An arginine on a strand of the target lay beside a patch of valine, isoleucine and proline side chains, putting a positive charge next to a nonpolar surface. The target was a PASTA domain-containing protein from Streptomyces, and the starting design was a helical minibinder of 87 residues. All structures and binding changes here were computed, and none was observed in an experiment.

Target sequence: MSATSDTAAHEVPAPARSDFVVRAPEALPVTVPGVVGKNLQAAQEEARAAGFSFRSSDALGQSRTQATVQDWKVCSQVPAAGMRLATGIGLVLSAVKLEESCP

Starting binder: DEEEAEMEAAAGPGASEAEVRKAIKQYMKMNMRVAKKIGKEMAKLVAEFQEDIMNKGLTLREILGILRQLRKMLKNKLKAKKAAEQQ

In silico complex, binder last:
């Protein structure tokens, strides 16, 4: 488990916060996971594992209920995959049914 | 026109904190306007998300970048919604 131990102290520090700071950063930078194209269930689990909460929405703008997350696929996400952030935030996911085309 | 000039200024490496903060407010307002056109559920989601990112200790430039991405997502949703209504 070498990945969990002694790197935390060095990865926390201020160098990631050179622009405009809303508040002092103490957390390690996080990288936004890439979940576009995945089943919504898998996308949600990956986001959670990376320290991000999430909200999903209907990519077609019809506000359909996503009761069975296994039946949906992710079309887009905000923030974009690979973005390095000072802290984890909620992801906004946009999804359609598996049988539908992403808009 | 005014929005485009402010966006370009905020994207520049020399943009002041005030310019970036102004762009953030403009994007938040635009995003809410588009979200309301999509529907009340989307408007609620966007309102909560934008408040959340403002309170998470992100830099202003991180916030601005995220808001620009949200604008793109919302515009695509509105376009898809309008296309469906025309069929």
């Amino acid at each position: 488990m070498s990945a969990t131990s002694d790197t935390a102290a060095h990865e926390v520090p201020a160098p990631a916060r050179s622009d405009f700071v809303v508040r002092a950063p103490e957390a390690l930078p996080v990288t936004v996971p890439g979940v576009v194209g995945k089943n919504l269930q898998a996308a949600q689990e990956e986001a959670r594992a990376a320290g991000f909460s999430f909200r999903s929405s209907d990519a077609l703008g019809q506000s359909r209920t996503q009761a069975t997350v296994q039946d949906w696929k992710v079309c887009s996400q905000v923030p974009a995959a690979g973005m390095r952030l000072a802290t984890g935030i909620g992801l906004v996911l946009s999804a359609v049914k598996l049988e539908e085309s992403c808009p | 026109d005014e929005e485009e000039a402010e966006m370009e200024a905020a994207a520049g490496p020399g943009a002041s904190e005030a310019e970036v903060r102004k762009a953030i407010k403009q994007y938040m307002k635009m995003n809410m306007r588009v979200a309301k056109k999509i529907g009340k559920e989307m408007a609620k989601l966007v309102a909560e998300f934008q408040e959340d990112i403002m309170n998470k200790g992100l830099t202003l430039r991180e916030i601005l970048g995220i808001l620009r991405q949200l604008r793109k997502m919302l515009k695509n949703k509105l376009k898809a919604k309008k296309a469906a209504e025309q069929q």

Replacements were always in the binder, and residues of the other chain are marked as the target's. The starting design served as the first lead.

## Candidate 1: L45I/L58W/K81N

L45, in helix 3, rested on target R55 and V92. Loop residue L58 lay against target T87 and I89, while K81, in helix 4, grazed target L60 and G61. Predicted affinity for this variant went down.

I45 kept both partners, W58 hydrogen-bonded to target T87, and N81 hydrogen-bonded to the backbone of target L60 and G61. These added contacts did not explain the loss.

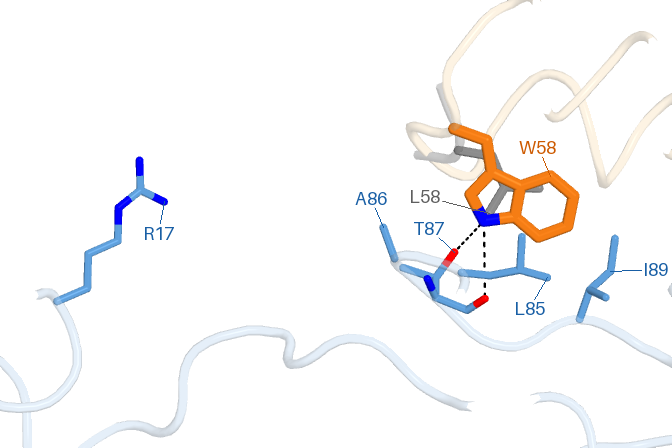
L58W is shown near target L85, A86, T87 and I89, with the old side chain gray, the new one orange and target residues blue. Only one of the repeated predictions is pictured each time, with dashes for its possible hydrogen bonds; the discussion ignores those that don't recur across predictions.

## Candidate 2: E41F/F49W/M73N

E41 only brushed target S63. F49, in helix 3, covered target V78, I89 and V92, and M73, in helix 4, spanned target S76, Q77, V78, V92 and S94. When these replacements entered the current lead, modelled binding was greatly weakened.

No reliable bound arrangement emerged. A bulkier ring and a short polar amide may both have suited the valine patch poorly, but their effects could not be separated.

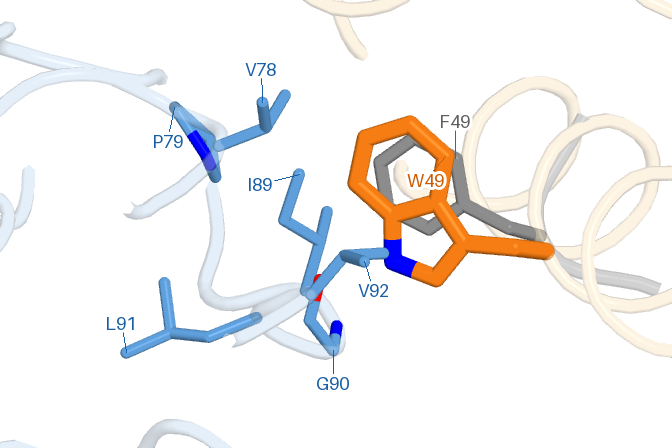
F49W is shown near target V78, I89 and V92, with the variant laid onto the earlier design's pose.

## Candidate 3: L45D/K77F/A80W

L45 touched target R55 and V92. In helix 4, K77 hydrogen-bonded to target S57, S94 and the D58 backbone, and A80 sat against target L60. The predicted consequence was much weaker binding.

D45 formed a salt bridge with target R55 but left V92. F77 made no hydrogen bonds, and W80 reached target P103. The new charge pair apparently could not repay the lost packing and polar contacts.

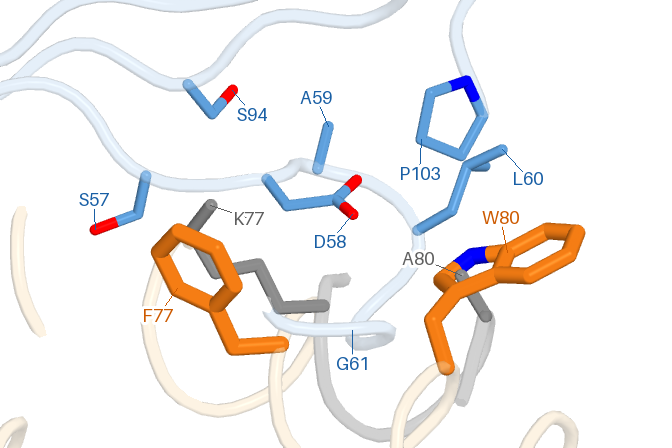
K77F and A80W are shown near target S57, D58, L60, S94 and P103.

## Candidate 4: F49L/K56R/R61L

F49 covered target V78, I89 and V92, loop residue K56 leaned on target I89, and R61 had no lasting partner. With these replacements, the current lead was matched in predicted binding.

L49 retained only target V92, while R56 spread over target T87, G88 and I89 and added backbone hydrogen bonds. L61 stayed clear of the target. Gains at the loop may have offset the smaller side chain at 49. The lead was kept.

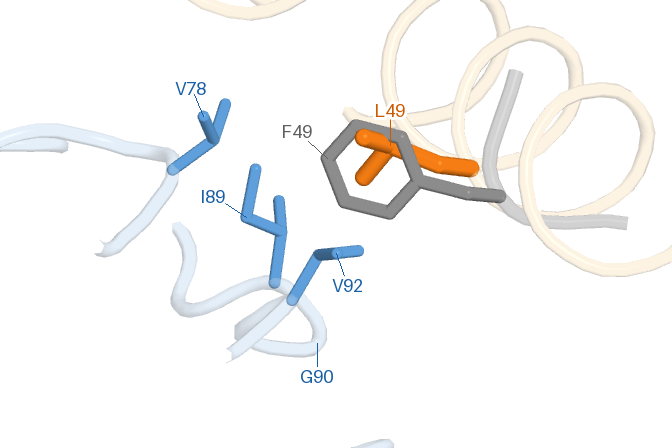
F49L is shown beside target V78, I89, G90 and V92.

## Candidate 5: L45F/R61K

L45 lay on target R55 and V92, and R61, in helix 4, made no steady contact. The variant was expected to bind less tightly than the current lead.

F45 kept the same partners, but binder F49 lost target V78 and binder I66 lost target L85. Since K61 also made no contact, the likelier cause was a large ring at 45 disturbing the nearby packing.

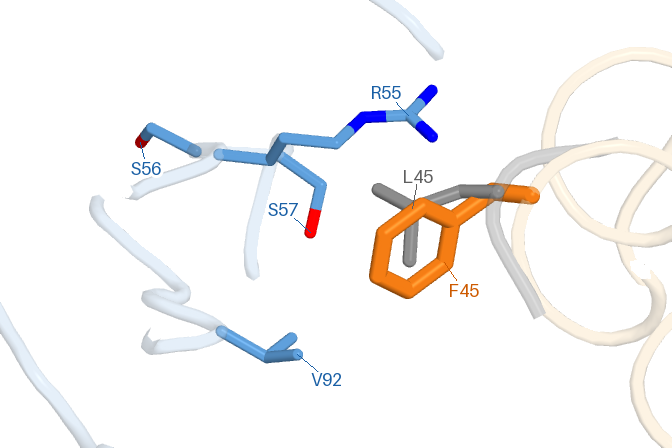
L45F is shown beside target R55, S56, S57 and V92.

## Candidate 6: E41D/K77Q

E41 skimmed target S63. K77 hydrogen-bonded to target S57, S94 and the D58 backbone and rested on target A59. Predicted affinity went up, and this variant became the current lead.

D41 remained marginal. Q77 kept only the hydrogen bond to target S57 and the packing on A59, while binder K81 gained a backbone hydrogen bond with target L60. A neutral amide may have been cheaper to bury than a charged amine, although neither replacement was tested alone.

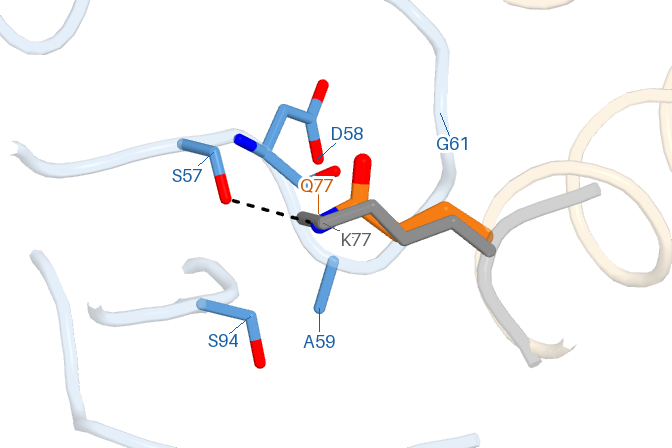
K77Q is shown among target S57, D58, A59, G61 and S94.

## Candidate 7: L58M/Q69L

L58 now touched target L85. Q69, in helix 4, lay on target V78 and A80 and hydrogen-bonded to the latter's backbone. Introducing the pair left computed binding essentially unchanged, and the lead stayed.

M58 added target I89. L69 gave up the hydrogen bond but picked up target P79, so nonpolar packing may have substituted for the polar contact.

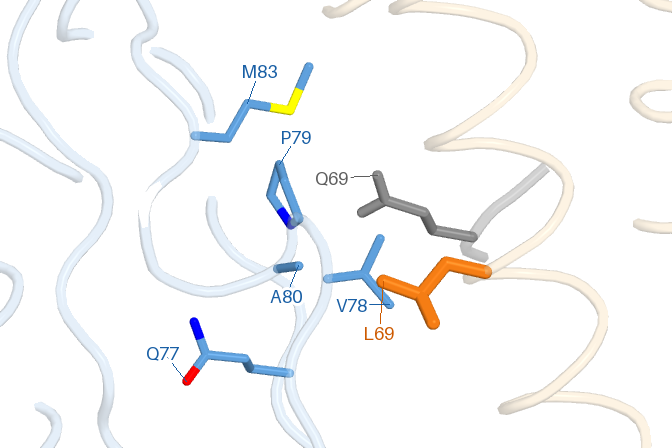
Q69L is shown near target V78, P79, A80 and M83.

## Candidate 8: I38D/E62K/A80D

I38, in helix 2, rested on target G61. E62, in helix 4, paired with target R23 and touched target L85, and binder A80 met target L60. The modelled consequence was sharply weakened binding.

D38 nearly lost contact, K62 traded its partners for the backbone of target R84, and D80 moved to target P103. Putting carboxylates in place of two nonpolar contacts and reversing a charge near an arginine could each have been costly.

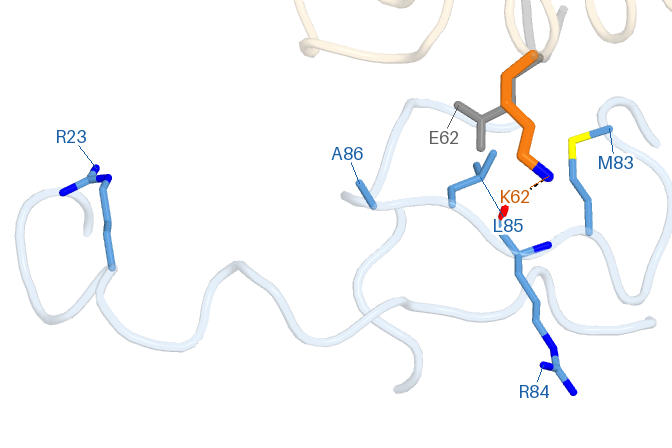
E62K is shown near target R23, R84, L85 and A86.

## Candidate 9: L58Y/E62D/A80G

L58 and E62 both touched target L85, E62 also formed a salt bridge with target R23, and binder A80 lay on target L60. The variant was predicted to equal the current lead, which was retained.

Y58 stretched across target L85, A86, T87 and I89, hydrogen-bonding to the T87 backbone. D62 lost the salt bridge, and G80 scarcely reached target L60. Either those contacts mattered little or the tyrosine compensated.

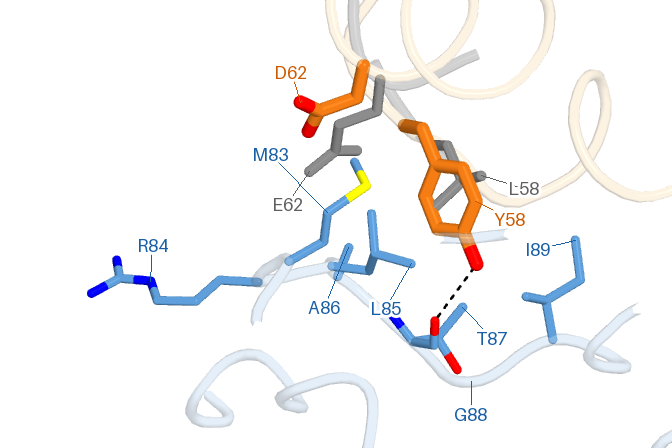
L58Y and E62D are shown near target L85, A86, T87 and I89.

## Candidate 10: F49M/G57K

F49 sat on target V78, I89 and V92, and G57, in the loop, grazed target R23 and A86. This variant was expected to bind about as well as the current lead, and it was not adopted.

M49 held both target valines but lost I89, while K57 made only glancing contacts. Together with the earlier leucine, this suggested that position 49 did not require an aromatic ring.

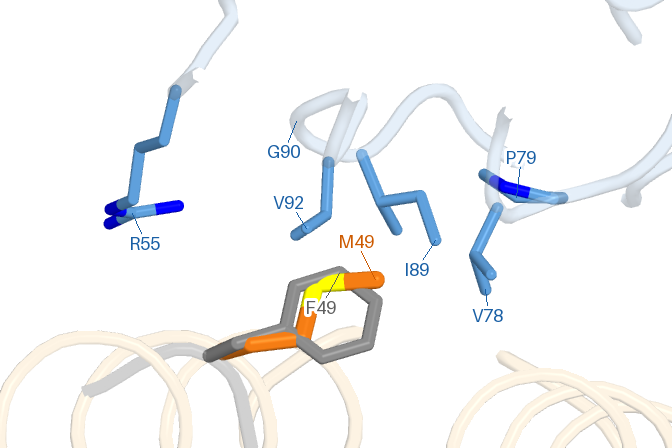
F49M is shown near target V78, I89 and V92.

## Candidate 11: M73K/Q77M

M73 reached target S76, Q77, V78, V92, L93 and S94. Binder Q77 hydrogen-bonded to target S57 and touched target A59. Predicted affinity fell steeply.

K73 kept only target S76 and V78, and M77 lay on target A59 and G61 without the hydrogen bond. A charged amine was probably a poor fit for the largely nonpolar surface that methionine had covered.

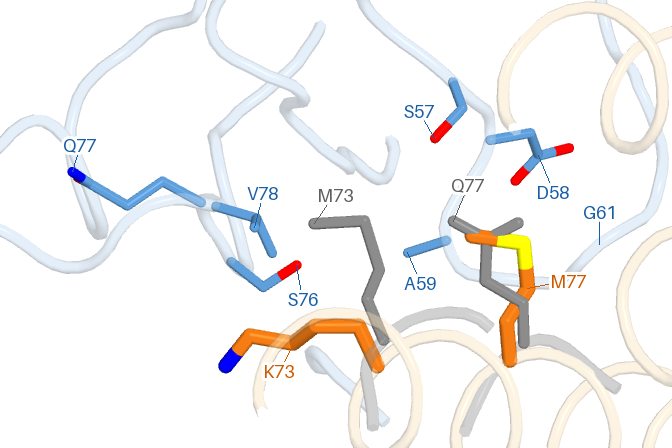
M73K and Q77M are shown near target S57, A59, G61, S76 and V78.

## Candidate 12: K22R/T59S/Q77M

K22, in helix 2, had no steady partner, loop residue T59 brushed target R23, and binder Q77 met target S57 and A59. These replacements left modelled binding about where it was, so the lead stood.

R22 and S59 made no lasting contact, and M77 packed on target D58, A59 and G61. The hydrogen bond to target S57 thus seemed dispensable, which pointed to M73K as the main cause of the previous loss.

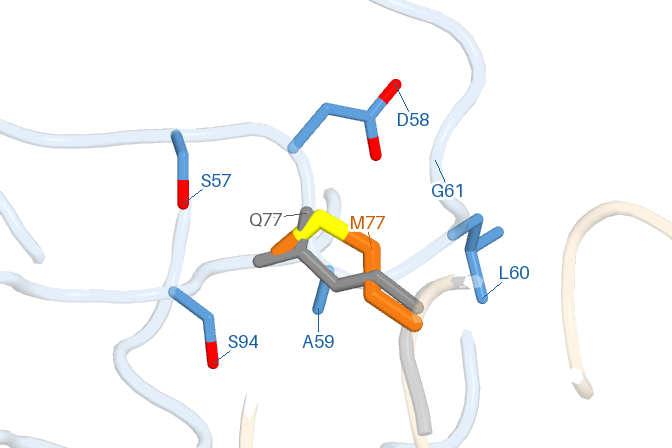
Q77M is shown among target S57, D58, A59 and G61.

## Candidate 13: I66E/Q77R

I66, in helix 4, rested on target P79 and M83, and binder Q77 on target S57 and A59. The predicted consequence was a large loss of binding.

The binder shifted. E66 stayed against target P79 and M83 and hydrogen-bonded to the target A80 backbone, while R77 bonded to the target D58 backbone. Binder I38, M42 and E62 lost contacts. A carboxylate on a nonpolar patch was a plausible cause, though the long, charged arginine may have contributed.

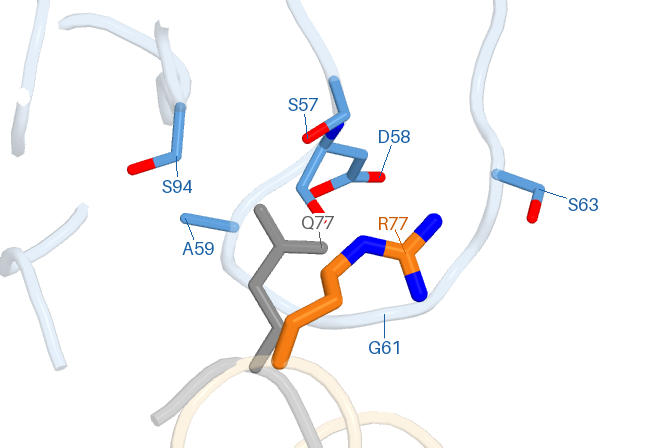
Q77R is shown near target S57, D58, A59 and G61.

## Candidate 14: F49M/L70Y/M73F

F49 covered target V78, I89 and V92, L70 just reached target V78, and M73 spanned target S76 to V78 and V92 to S94. The current lead remained the better binder in the prediction.

M49 moved toward target R55 and G90. Y70 and F73 both lay on target V78 and V92, and F73 lost target S76 and Q77. As F49M had been tolerated before, two new rings competing for the same valines seemed the likelier problem.

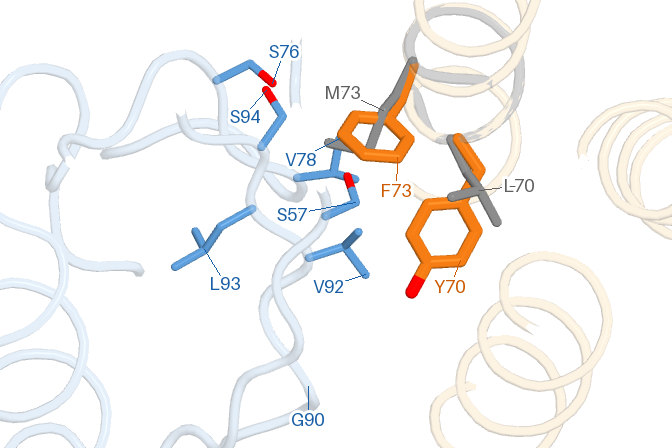
M73F and L70Y are shown near target S76, V78, V92 and S94, with the old binder laid onto the new pose.

## Candidate 15: M28L/D52E/I63R

M28 and I63 had no steady target contact. D52, in helix 3, formed a salt bridge with target R55. The variant was expected to bind more tightly, and it took over as the current lead.

E52 kept the salt bridge and also reached target I89 and the G90 backbone, while binder E62 gained a hydrogen bond to the target A86 backbone. Glutamate's extra methylene probably helped it span both sites. L28 and R63 stayed off the target, though indirect effects remained possible.

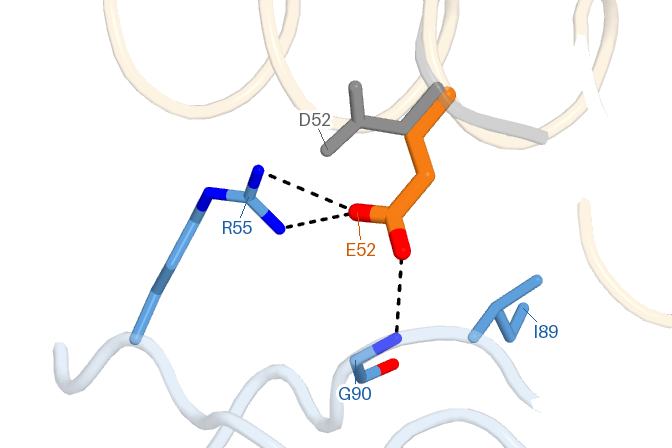
D52E is shown with target R55, I89 and G90.

## Candidate 16: K25R/L45I/A84K

K25 made no lasting contact, L45 lay on target R55 and V92, and A84, late in helix 4, skimmed target Q62. Predicted affinity stayed about the same, and the lead was kept.

R25 stayed clear, I45 preserved both contacts, and K84 settled against target Q62. Isoleucine appeared an adequate substitute here, hinting that the first candidate's loss had come from its other replacements or their combination.

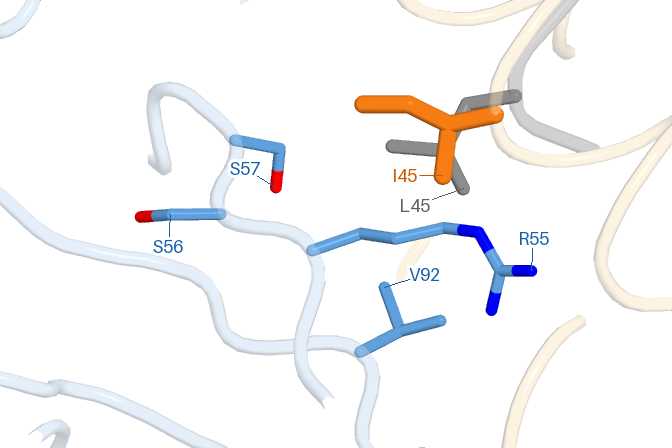
L45I is shown beside target R55, S56, S57 and V92.

## Candidate 17: L45Q/K81E

L45 touched target R55 and V92. K81 lay on target G61 and shared a backbone hydrogen bond with target L60. With this pair introduced, computed binding was severely weakened.

Q45 lost target V92, as aspartate had, and E81 barely reached its former partners. The repeat suggested that position 45 needed a nonpolar side chain, although the charge reversal at 81 could have shared the blame.

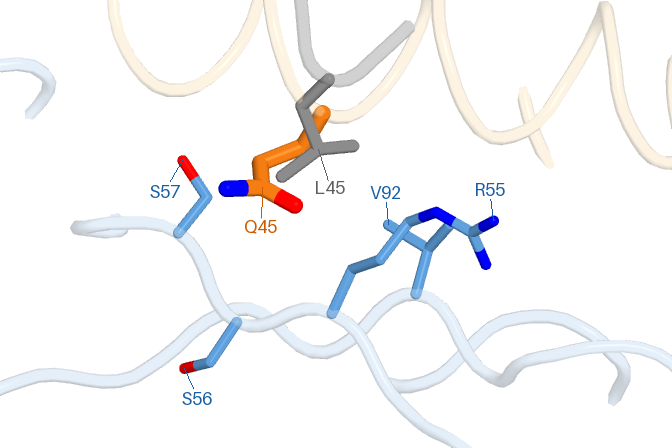
L45Q is shown beside target R55, S56, S57 and V92.

## Candidate 18: K56L/I66M/Q69F

K56 leaned on target T87, and I66 on target P79 and L85. Q69 touched target V78 and hydrogen-bonded to the target A80 backbone. The predicted consequence was weaker binding.

L56 moved to target I89, M66 added target M83 and I89, and F69 lost the hydrogen bond. Binder L58 also lost target T87, and binder E62 lost target L85 and its bond to the target A86 backbone. The added nonpolar contacts seemed to have come at the neighbours' expense.

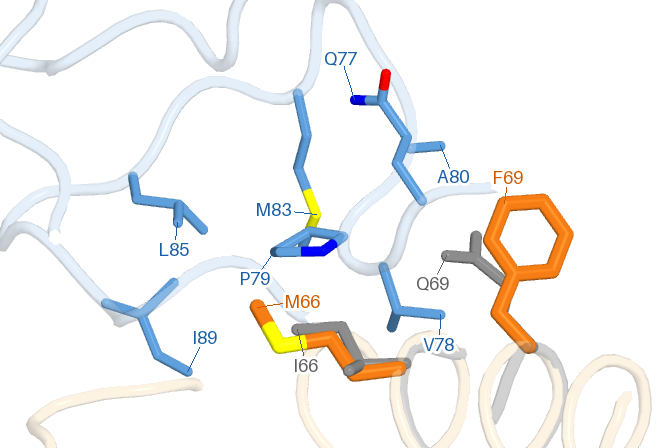
I66M and Q69F are shown near target V78, P79, A80, M83 and L85, with the old binder laid onto the new pose.

## Candidate 19: E52D/M73S/Q77Y

E52 linked target R55, I89 and G90. M73 covered target S76 to V78, V92 and S94, and binder Q77 met target S57 and A59. The current lead was predicted to be by far the better binder.

D52 lost the salt bridge, S73 hardly reached the target, and Y77 lay on target S57, D58 and G61. Aspartate at 52 had been workable earlier, so the gap left at 73 was the stronger suspect, perhaps worsened by the bulky tyrosine.

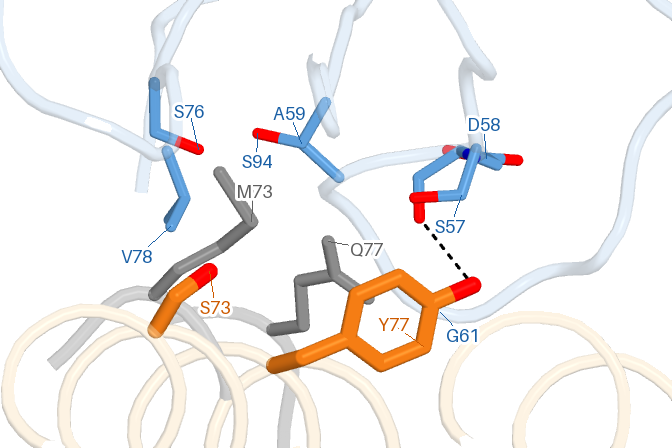
Q77Y and M73S are shown near target S57, D58, G61, S76 and V78.

## The final design

Candidate 15 was the best overall, carrying M28L/E41D/D52E/I63R/K77Q. It was predicted to bind better than the starting design, with a confidently modelled interface.

Final binder: DEEEAEMEAAAGPGASEAEVRKAIKQYLKMNMRVAKKIGKDMAKLVAEFQEEIMNKGLTLRERLGILRQLRKMLKNQLKAKKAAEQQ

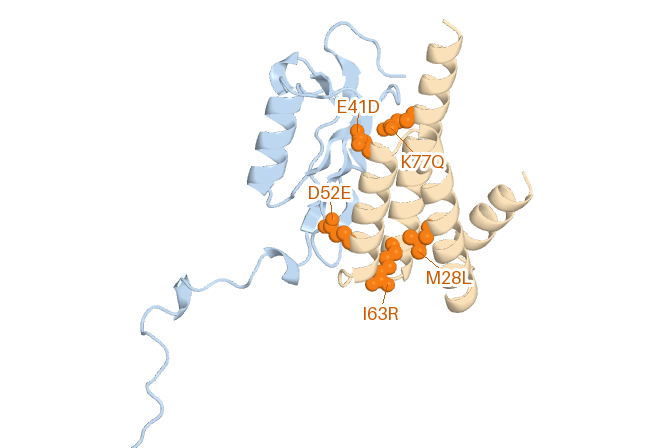
The whole final complex is shown with the target pale blue, the binder pale orange and side chains that differ from the start as orange spheres.

## What the target wanted

The predictions favored a nonpolar core over target V78, I89 and V92, supplied by binder positions 45, 49 and 73. Methionine suited 73, and every candidate that replaced it lost ground. Position 45 took leucine or isoleucine, while 49 took phenylalanine or, in some combinations, methionine or leucine. Isoleucine at 66 extended this packing to target P79 and L85.

Around that core, the predictions favored glutamate at 52, reaching both target R55 and the G90 backbone, and a neutral, flexible glutamine or methionine at 77, beside target A59. Positions 58 and 69 were more permissive. The changes to avoid, mostly judged from combined replacements, were polar or charged side chains at 45, 66 and 73, extra aromatic bulk around the target valines, and carboxylates facing target L60 and G61. Added contacts alone did not reliably raise predicted affinity.